Designing a minibinder against phosphoglucosamine mutase

The target was phosphoglucosamine mutase (Pmm-pgm) from Nitrososphaerota, and the sequence used may represent just one domain of the enzyme.

Target sequence: MTRLGDSRKHCVTTDKFIGIESNYMGKLFGTNGVRGVFSEDFTLEFVHDLVLAISTYFKEGTILVGYDGRDSSSVISKLVCSTLNFAGLDCHLAGLVPTPCLEFATKTLGYNGGIMITASHNPPEYNGIKPVASDGVEVSREDENVIEEIFFKKIGNKILLRGVQQKMMIERFKHISMG

Its binding site combined a helical surface (Pro100, Cys101, Phe104, Ala105, Lys107, Thr108, Leu109) with strand residues (Leu64, His92, Leu93) and loop residues (Ala94, Leu96, Val97, Pro98, Tyr111). The binder, 76 residues long, faced it with a set of beta strands.

Starting binder sequence: MEILEEKEEEDGSRFAAVQFEYEGAVFRAVLAAAPGDQPMLLLKAPDGEFRPRTIDSFDDDEEVVEEVVEEYLEEQ

Predicted complex (target, then binder):
Amino acid sequence: MTRLGDSRKHCVTTDKFIGIESNYMGKLFGTNGVRGVFSEDFTLEFVHDLVLAISTYFKEGTILVGYDGRDSSSVISKLVCSTLNFAGLDCHLAGLVPTPCLEFATKTLGYNGGIMITASHNPPEYNGIKPVASDGVEVSREDENVIEEIFFKKIGNKILLRGVQQKMMIERFKHISMG
Amino acid sequence: MEILEEKEEEDGSRFAAVQFEYEGAVFRAVLAAAPGDQPMLLLKAPDGEFRPRTIDSFDDDEEVVEEVVEEYLEEQ
């Protein structure tokens, strides 16, 4: 046993926390991003931690954020943008846009990445988060593995606790309040 | 108006990224049209704000772009 003799119960609990049971063997991403039921699986804490991991993957720069017309999308987009800012990234909000439009704009308008908030054809209580690389293509499976490693190893939380991201947010606040 | 990039998807969706100057400032926009959907325009202002808007067609894009820019400037 790699742990104190208790391993499988923690994995099962984590699987239920992030939603789809068959896709949760230490994974977040399915075929079309990370999906879950708003408020139940997509809690404020989960979305925040997921976006921190995505922010760590992007590292720096400006992220284009868009969403579909689901009721929860506007709320999630504000949390996503706030979390990006807390992580030291800029956020430009494209608003209500189709996924292909977000992807093309991410590439052609020079963003470091994009985040699309959508659950496609899932029931209305679902939503999802889909990161887009700077070339306007959904992040690769390899990149998804990197984001998952960051999320599960809590590297994003470690970076936050070291104060680097907090320092960047404080510098932005000081700049705005001094203007 | 300068076209920076164009793309057409296999399903017939068309996209164009454009750059233009209006009253001394440089703006960029993405024009998007999918078959069966109303075309839309995303205006990226010099400060990075976006103005998503539906438009009637790409043929009217210069007039629509100017209108969206004017609305943006009035809100500044």

All structures and binding effects described here were computed, not measured. Each variant was built from and compared with the reference, meaning the best design up to that point. Mutations always refer to the binder.

Variant 1. Alanine 17 to leucine was paired with arginine 28 to leucine. Ala17, on the second strand, had touched target Phe104 and Thr108, while Arg28, on the third, lay against target Leu109. Predicted binding was essentially unchanged, so the starting design remained the reference. In a shifted pose, Leu17 also reached Leu109, Leu28 only grazed it, and binder Glu9 met target Pro100. Gains and losses may have cancelled.

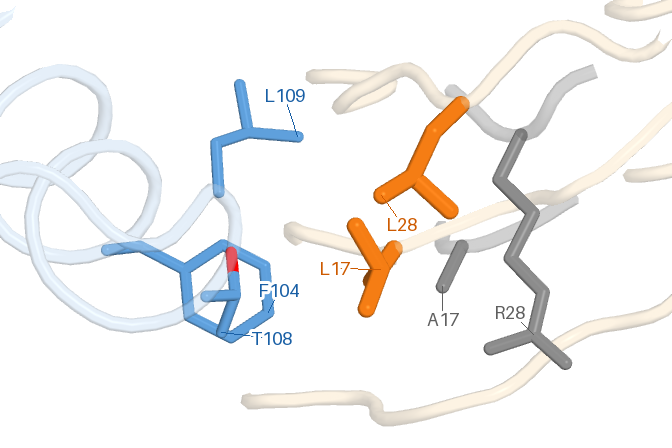
Alanine 17 to leucine and arginine 28 to leucine near target Phe104, Thr108 and Leu109, with the old binder overlaid on the new pose (old side chains gray, new ones orange, target residues blue). These views use one predicted model apiece and draw its polar contacts as dashes; the discussion ignores those that don't recur across predictions.

Variant 2. Methionine 40 to arginine came with aspartate 47 to isoleucine. Met40, on the fourth strand, had rested on target Val97 and Pro98, whereas the loop residue Asp47 had no stable partner. The predicted effect was neutral, and neither mutation was kept. Neither new side chain held a lasting contact, and binder Lys44 lost its grip as the pose moved. Binder Leu43 instead met target Leu64 and Ala105, and binder Arg53 formed a backbone hydrogen bond with target Cys91, perhaps compensating.

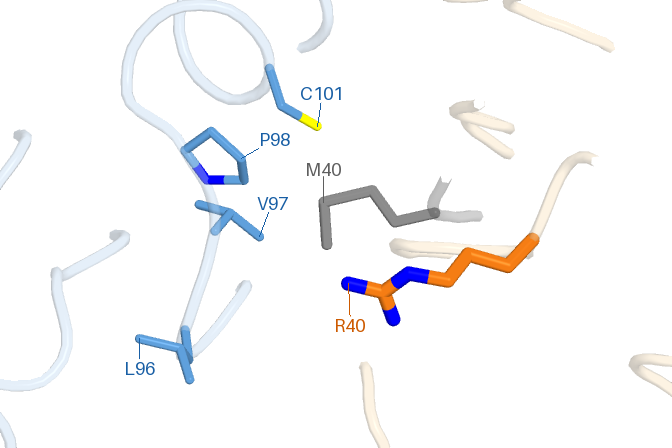
Methionine 40 to arginine, with target Leu96, Val97, Pro98 and Cys101.

Variant 3. The mutations were valine 30 to lysine and lysine 44 to asparagine. Val30, on the third strand, had nestled against target Phe104, Ala105 and Leu109. Lys44, on the fourth, had touched target Leu109 and Tyr111 and hydrogen-bonded to the Leu109 backbone. The pair was predicted to weaken binding greatly and was discarded. No reliable pose emerged. Burying a charge in a nonpolar patch is costly, and asparagine may have been too short for the hydrogen bond, but the effects could not be separated.

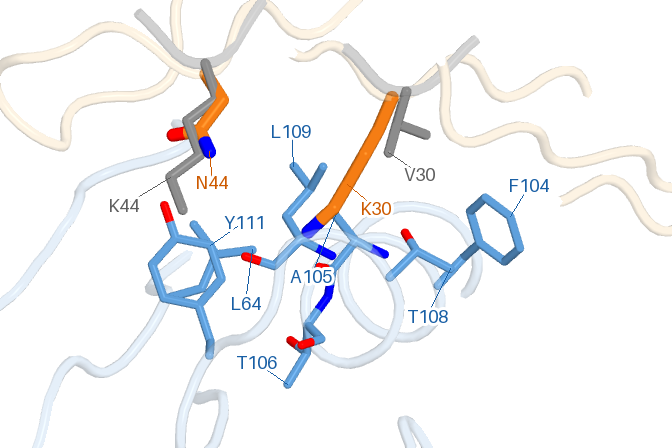
Valine 30 to lysine and lysine 44 to asparagine, overlaid on the earlier design's pose, near target Phe104, Ala105, Leu109 and Tyr111.

Variant 4. Valine 30 to tyrosine altered only the residue facing target Phe104, Ala105 and Leu109. The predicted effect was strongly negative, and valine stayed. The binder could not be placed with confidence, possibly because a space suited to a compact, nonpolar side chain could not take a large ring bearing a hydroxyl.

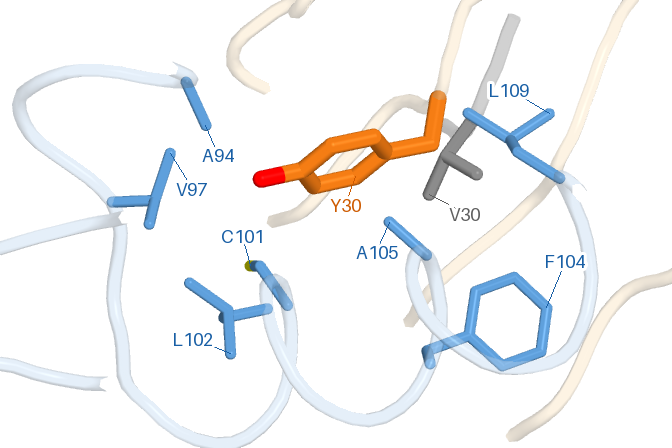
Valine 30 to tyrosine, with target residues including Cys101, Phe104, Ala105 and Leu109.

Variant 5. Alanine 17 to valine enlarged the side chain beside target Phe104 and Thr108. It was predicted to weaken binding and was dropped. The pose was uncertain. Size alone seemed an unlikely cause, since leucine had been tolerated in variant 1, albeit with a second mutation and a shifted pose. Valine's branching close to the backbone may have been harder to accommodate.

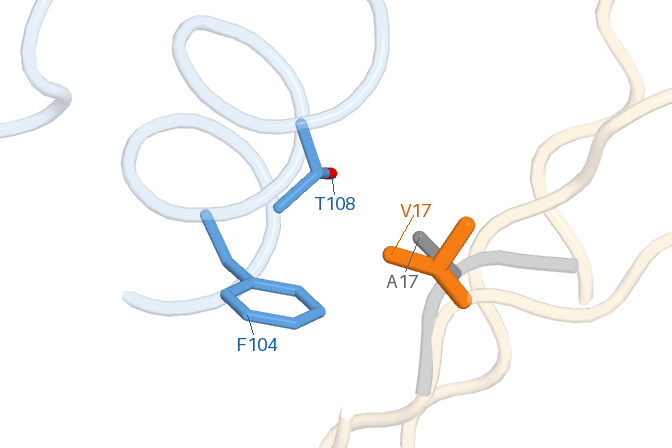
Alanine 17 to valine beside target Phe104 and Thr108.

Variant 6. Lysine 44 to glutamine was combined with phenylalanine 50 to leucine. Lys44 had engaged target Leu109 and Tyr111, and Phe50, on the fifth strand, had covered both, along with target Leu64 and Ala94. The predicted effect was strongly positive, making this the new reference. Gln44 kept the packing and backbone hydrogen bond with Leu109, while Leu50 settled on target His92 and Ala94. The contacts did not explain so large a gain. Removing a charge or relieving crowding might have helped, but neither mutation was tested alone.

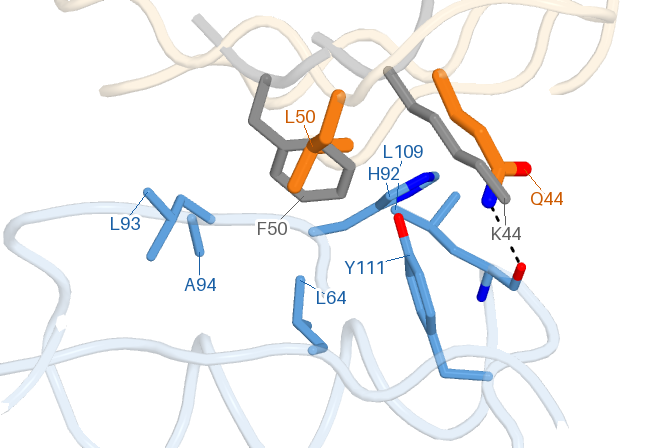
Lysine 44 to glutamine and phenylalanine 50 to leucine, with target Leu64, His92, Leu93, Ala94, Leu109 and Tyr111.

Variant 7. Glutamate 5 to aspartate accompanied phenylalanine 15 to leucine. Glu5, on the first strand, had touched target Phe104 and Thr108 and formed a salt bridge with target Lys107. Phe15, on the second, had lain over target Pro100, Cys101 and Phe104. Together they were predicted to weaken binding, and the reference stood. Asp5 kept the salt bridge but lost Thr108, Leu15 kept the same partners, and binder Glu9 reached Pro100. Leucine may have covered this patch less well than a flat ring, though either mutation could have been responsible.

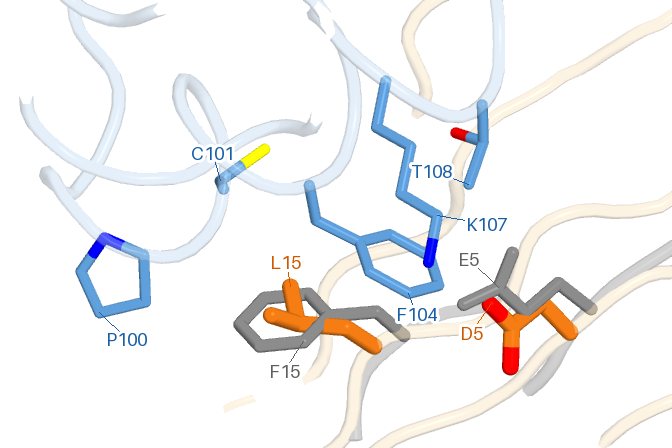
Glutamate 5 to aspartate and phenylalanine 15 to leucine, with target Pro100, Cys101, Phe104, Lys107 and Thr108.

Variant 8. Phenylalanine 15 to serine was joined by alanine 29 to glycine. Phe15 had spanned target Pro100, Cys101 and Phe104, while Ala29, on the third strand, only brushed target Leu109. The predicted effect was negative, so both were left behind. Ser15 retained only Phe104, Gly29 remained peripheral, and binder Glu5 lost target Thr108. Reduced nonpolar coverage was a likely cause, although glycine can also destabilize a strand.

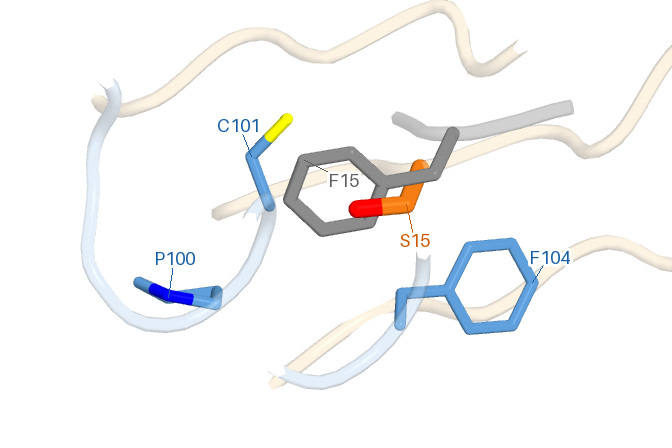
Phenylalanine 15 to serine, with target Pro100, Cys101 and Phe104.

Variant 9. Leucine 50 to tyrosine replaced the side chain resting on target His92 and Ala94. This was predicted to weaken binding, and leucine was retained. Yet Tyr50 packed against target Leu64, Leu93 and Ala94 and hydrogen-bonded to target Tyr111, and the backbones of binder Tyr50 and Gly48 both bonded to that of Leu93. These added contacts did not account for the loss, which might have reflected the cost of fitting a bulky ring.

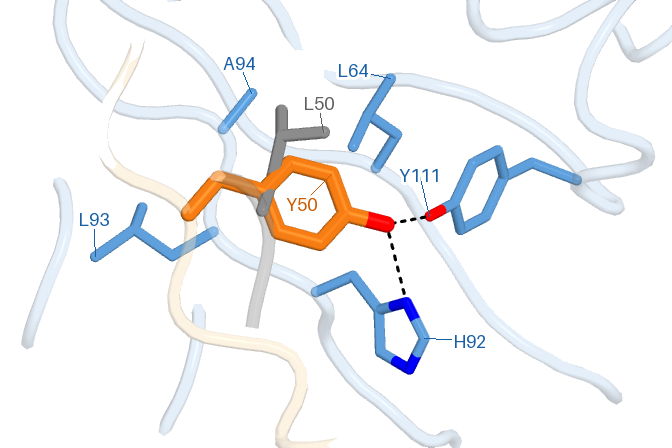
Leucine 50 to tyrosine, with the old binder overlaid on the new pose, near target Leu64, His92, Leu93, Ala94 and Tyr111.

Variant 10. Alanine 16 to histidine changed a second-strand residue that scarcely reached target Phe104. The predicted effect was positive, and the variant became the reference. His16 was just as marginal to the interface, so contacts offered no explanation. Neighboring side chains on a strand point in opposite directions, so any benefit may have arisen within the binder.

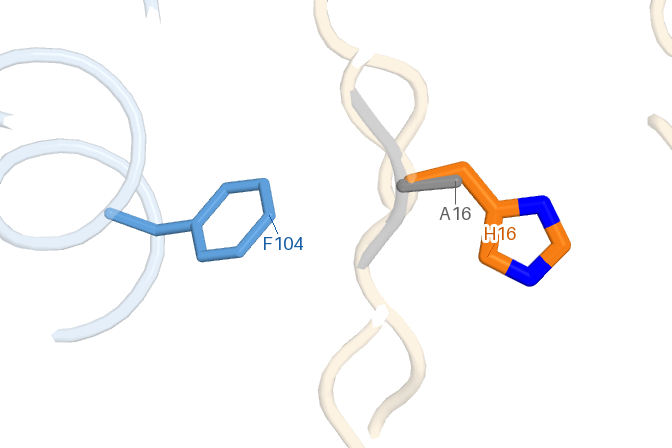
Alanine 16 to histidine, with target Phe104.

Variant 11. Leucine 42 to valine shortened a fourth-strand residue that, in the reference, sat against target Ala94. Binding was predicted to weaken sharply, and the mutation was rejected. Val42 merely skimmed target Val97 and Cys101. Binder Phe15 lost Cys101 and binder Gln44 lost its hydrogen bond to target Leu109, despite small additions elsewhere. Leucine's reach and shape probably helped seat the whole sheet.

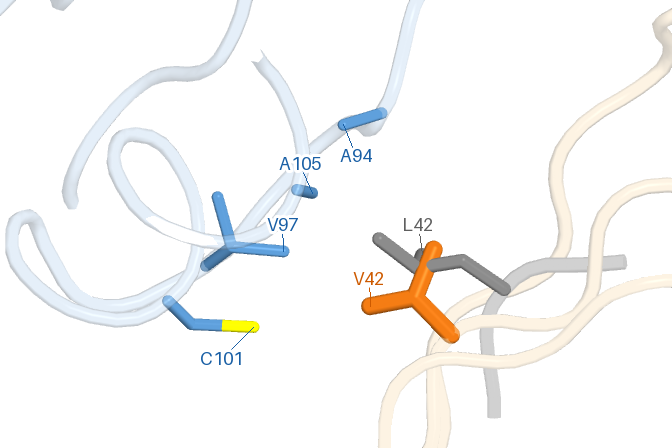
Leucine 42 to valine, with target Ala94, Val97, Cys101 and Ala105.

Variant 12. Glutamine 44 to isoleucine removed an amide that, in this reference, hydrogen-bonded to target Tyr111 and to the backbone of target Leu109. The predicted effect was negative, so glutamine stayed. Ile44 still packed on Leu109 but could form neither bond, suggesting that this position benefited from a polar tip.

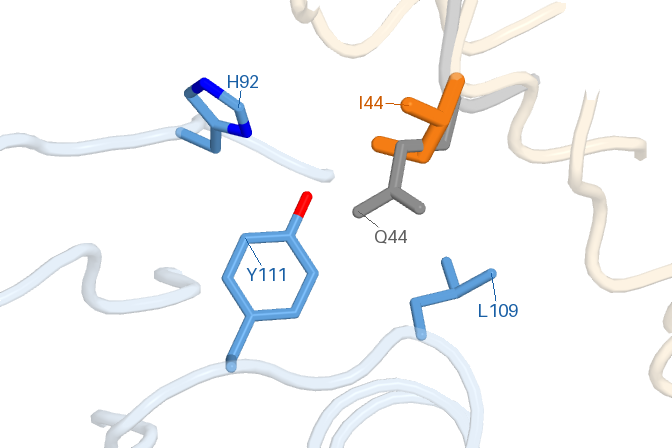
Glutamine 44 to isoleucine, with target His92, Leu109 and Tyr111.

Variant 13. Valine 30 to asparagine put a polar group where valine had met target Phe104, Ala105 and Leu109. It was predicted to weaken binding and was not adopted. Asn30 kept those partners and added hydrogen bonds to target Thr108 and the Ala105 backbone, while binder Met40 lost target Val97. The new bonds probably did not repay the cost of stripping water from the amide.

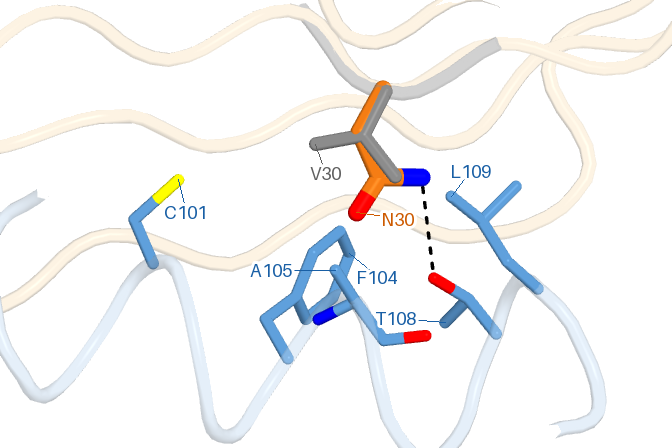
Valine 30 to asparagine, with target Cys101, Phe104, Ala105, Thr108 and Leu109.

Variant 14. Leucine 42 to threonine and leucine 50 to alanine shrank two residues that touched target Ala94, with Leu50 also touching target His92. A strongly negative effect was predicted, and the reference held. No dependable pose was found. Both mutations removed nonpolar surface, though variant 11 suggested that shortening position 42 could have been enough.

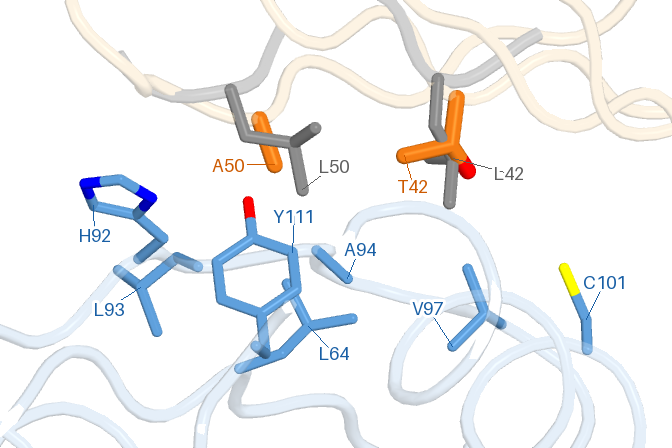
Leucine 42 to threonine and leucine 50 to alanine, with target residues including His92, Ala94, Val97 and Cys101.

Variant 15. Glutamate 5 to aspartate returned, now with alanine 32 to threonine. Glu5 had engaged target Phe104, Lys107 and Thr108, and Ala32, on the third strand, had touched target Cys101. The pair was predicted to strengthen binding and was carried forward as the reference. Both new residues kept their predecessors' contacts. Binder Leu42 gained Cys101, Leu50 gained target Leu93, and Met40 moved from target Val97 to Pro98. Meanwhile binder Phe15 lost Cys101, and Gln44 lost its bond to the target Leu109 backbone. Subtle repacking may have helped, but neither mutation could be credited alone.

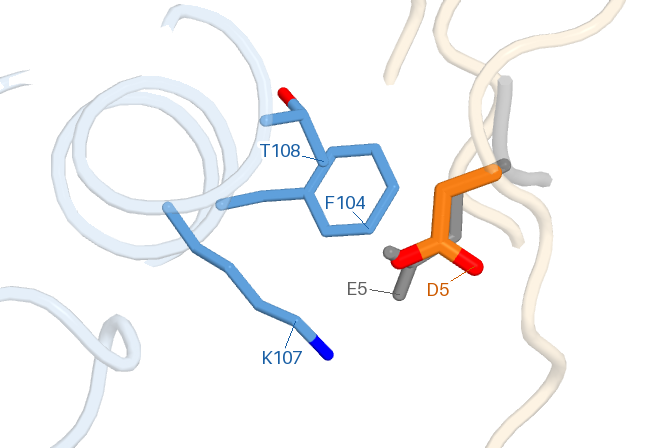
Glutamate 5 to aspartate, with target Phe104, Lys107 and Thr108.

Variant 16. Leucine 42 to tryptophan was coupled with leucine 50 to valine. Leu42 had contacted target Ala94 and Cys101, and Leu50 had contacted target His92, Leu93 and Ala94. The combination was predicted to weaken binding severely and was set aside. With no trustworthy pose, the cause was unclear. Tryptophan may have been too large, valine too short, or both.

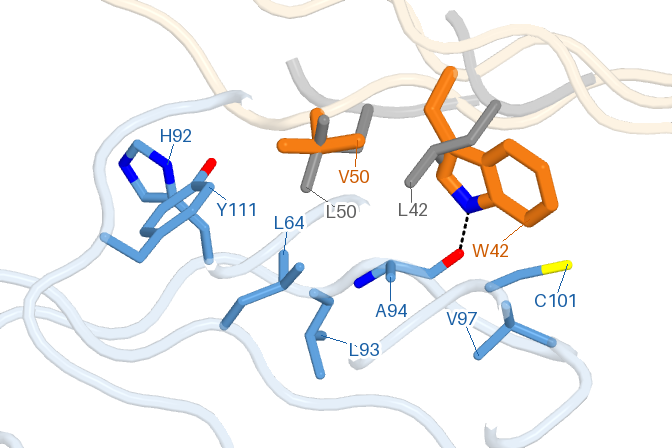
Leucine 42 to tryptophan and leucine 50 to valine, with target residues including His92, Leu93, Ala94 and Cys101.

The best design overall was variant 15, which carried Asp5, His16, Thr32, Gln44 and Leu50. Its modelled interface was confident, and it was predicted to bind far more strongly than the starting design.

Final binder sequence: MEILDEKEEEDGSRFHAVQFEYEGAVFRAVLTAAPGDQPMLLLQAPDGELRPRTIDSFDDDEEVVEEVVEEYLEEQ

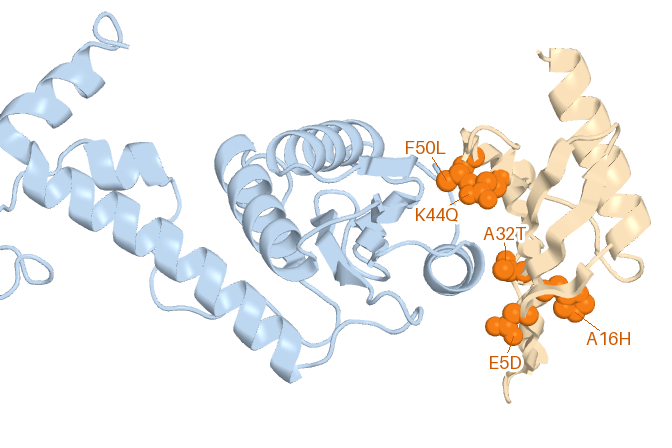
The final complex, with the target pale blue, the binder pale orange and side chains that differ from the start shown as orange spheres.

Against this target, the predictions favored a closely fitted nonpolar core. It comprised compact Val30 against target Phe104, Ala105 and Leu109, and Leu42 and Leu50 around target Ala94. Small Ala17 beside target Phe104 and Thr108 and aromatic Phe15 over target Pro100 and Phe104 extended it, although the case for Phe15 rested on paired mutations. At the edges, the favored design offered an acidic residue at position 5 for target Lys107 and a glutamine at position 44 able to hydrogen-bond near target Leu109 and Tyr111. His16 helped without an evident interface role.

The predictions argued against polar or bulky residues at binder position 30, valine at 17, shorter side chains at 42, isoleucine at 44 and tyrosine at 50. They also showed that extra hydrogen bonds did not guarantee a better design, which suggested that side-chain fit mattered more on this largely nonpolar surface.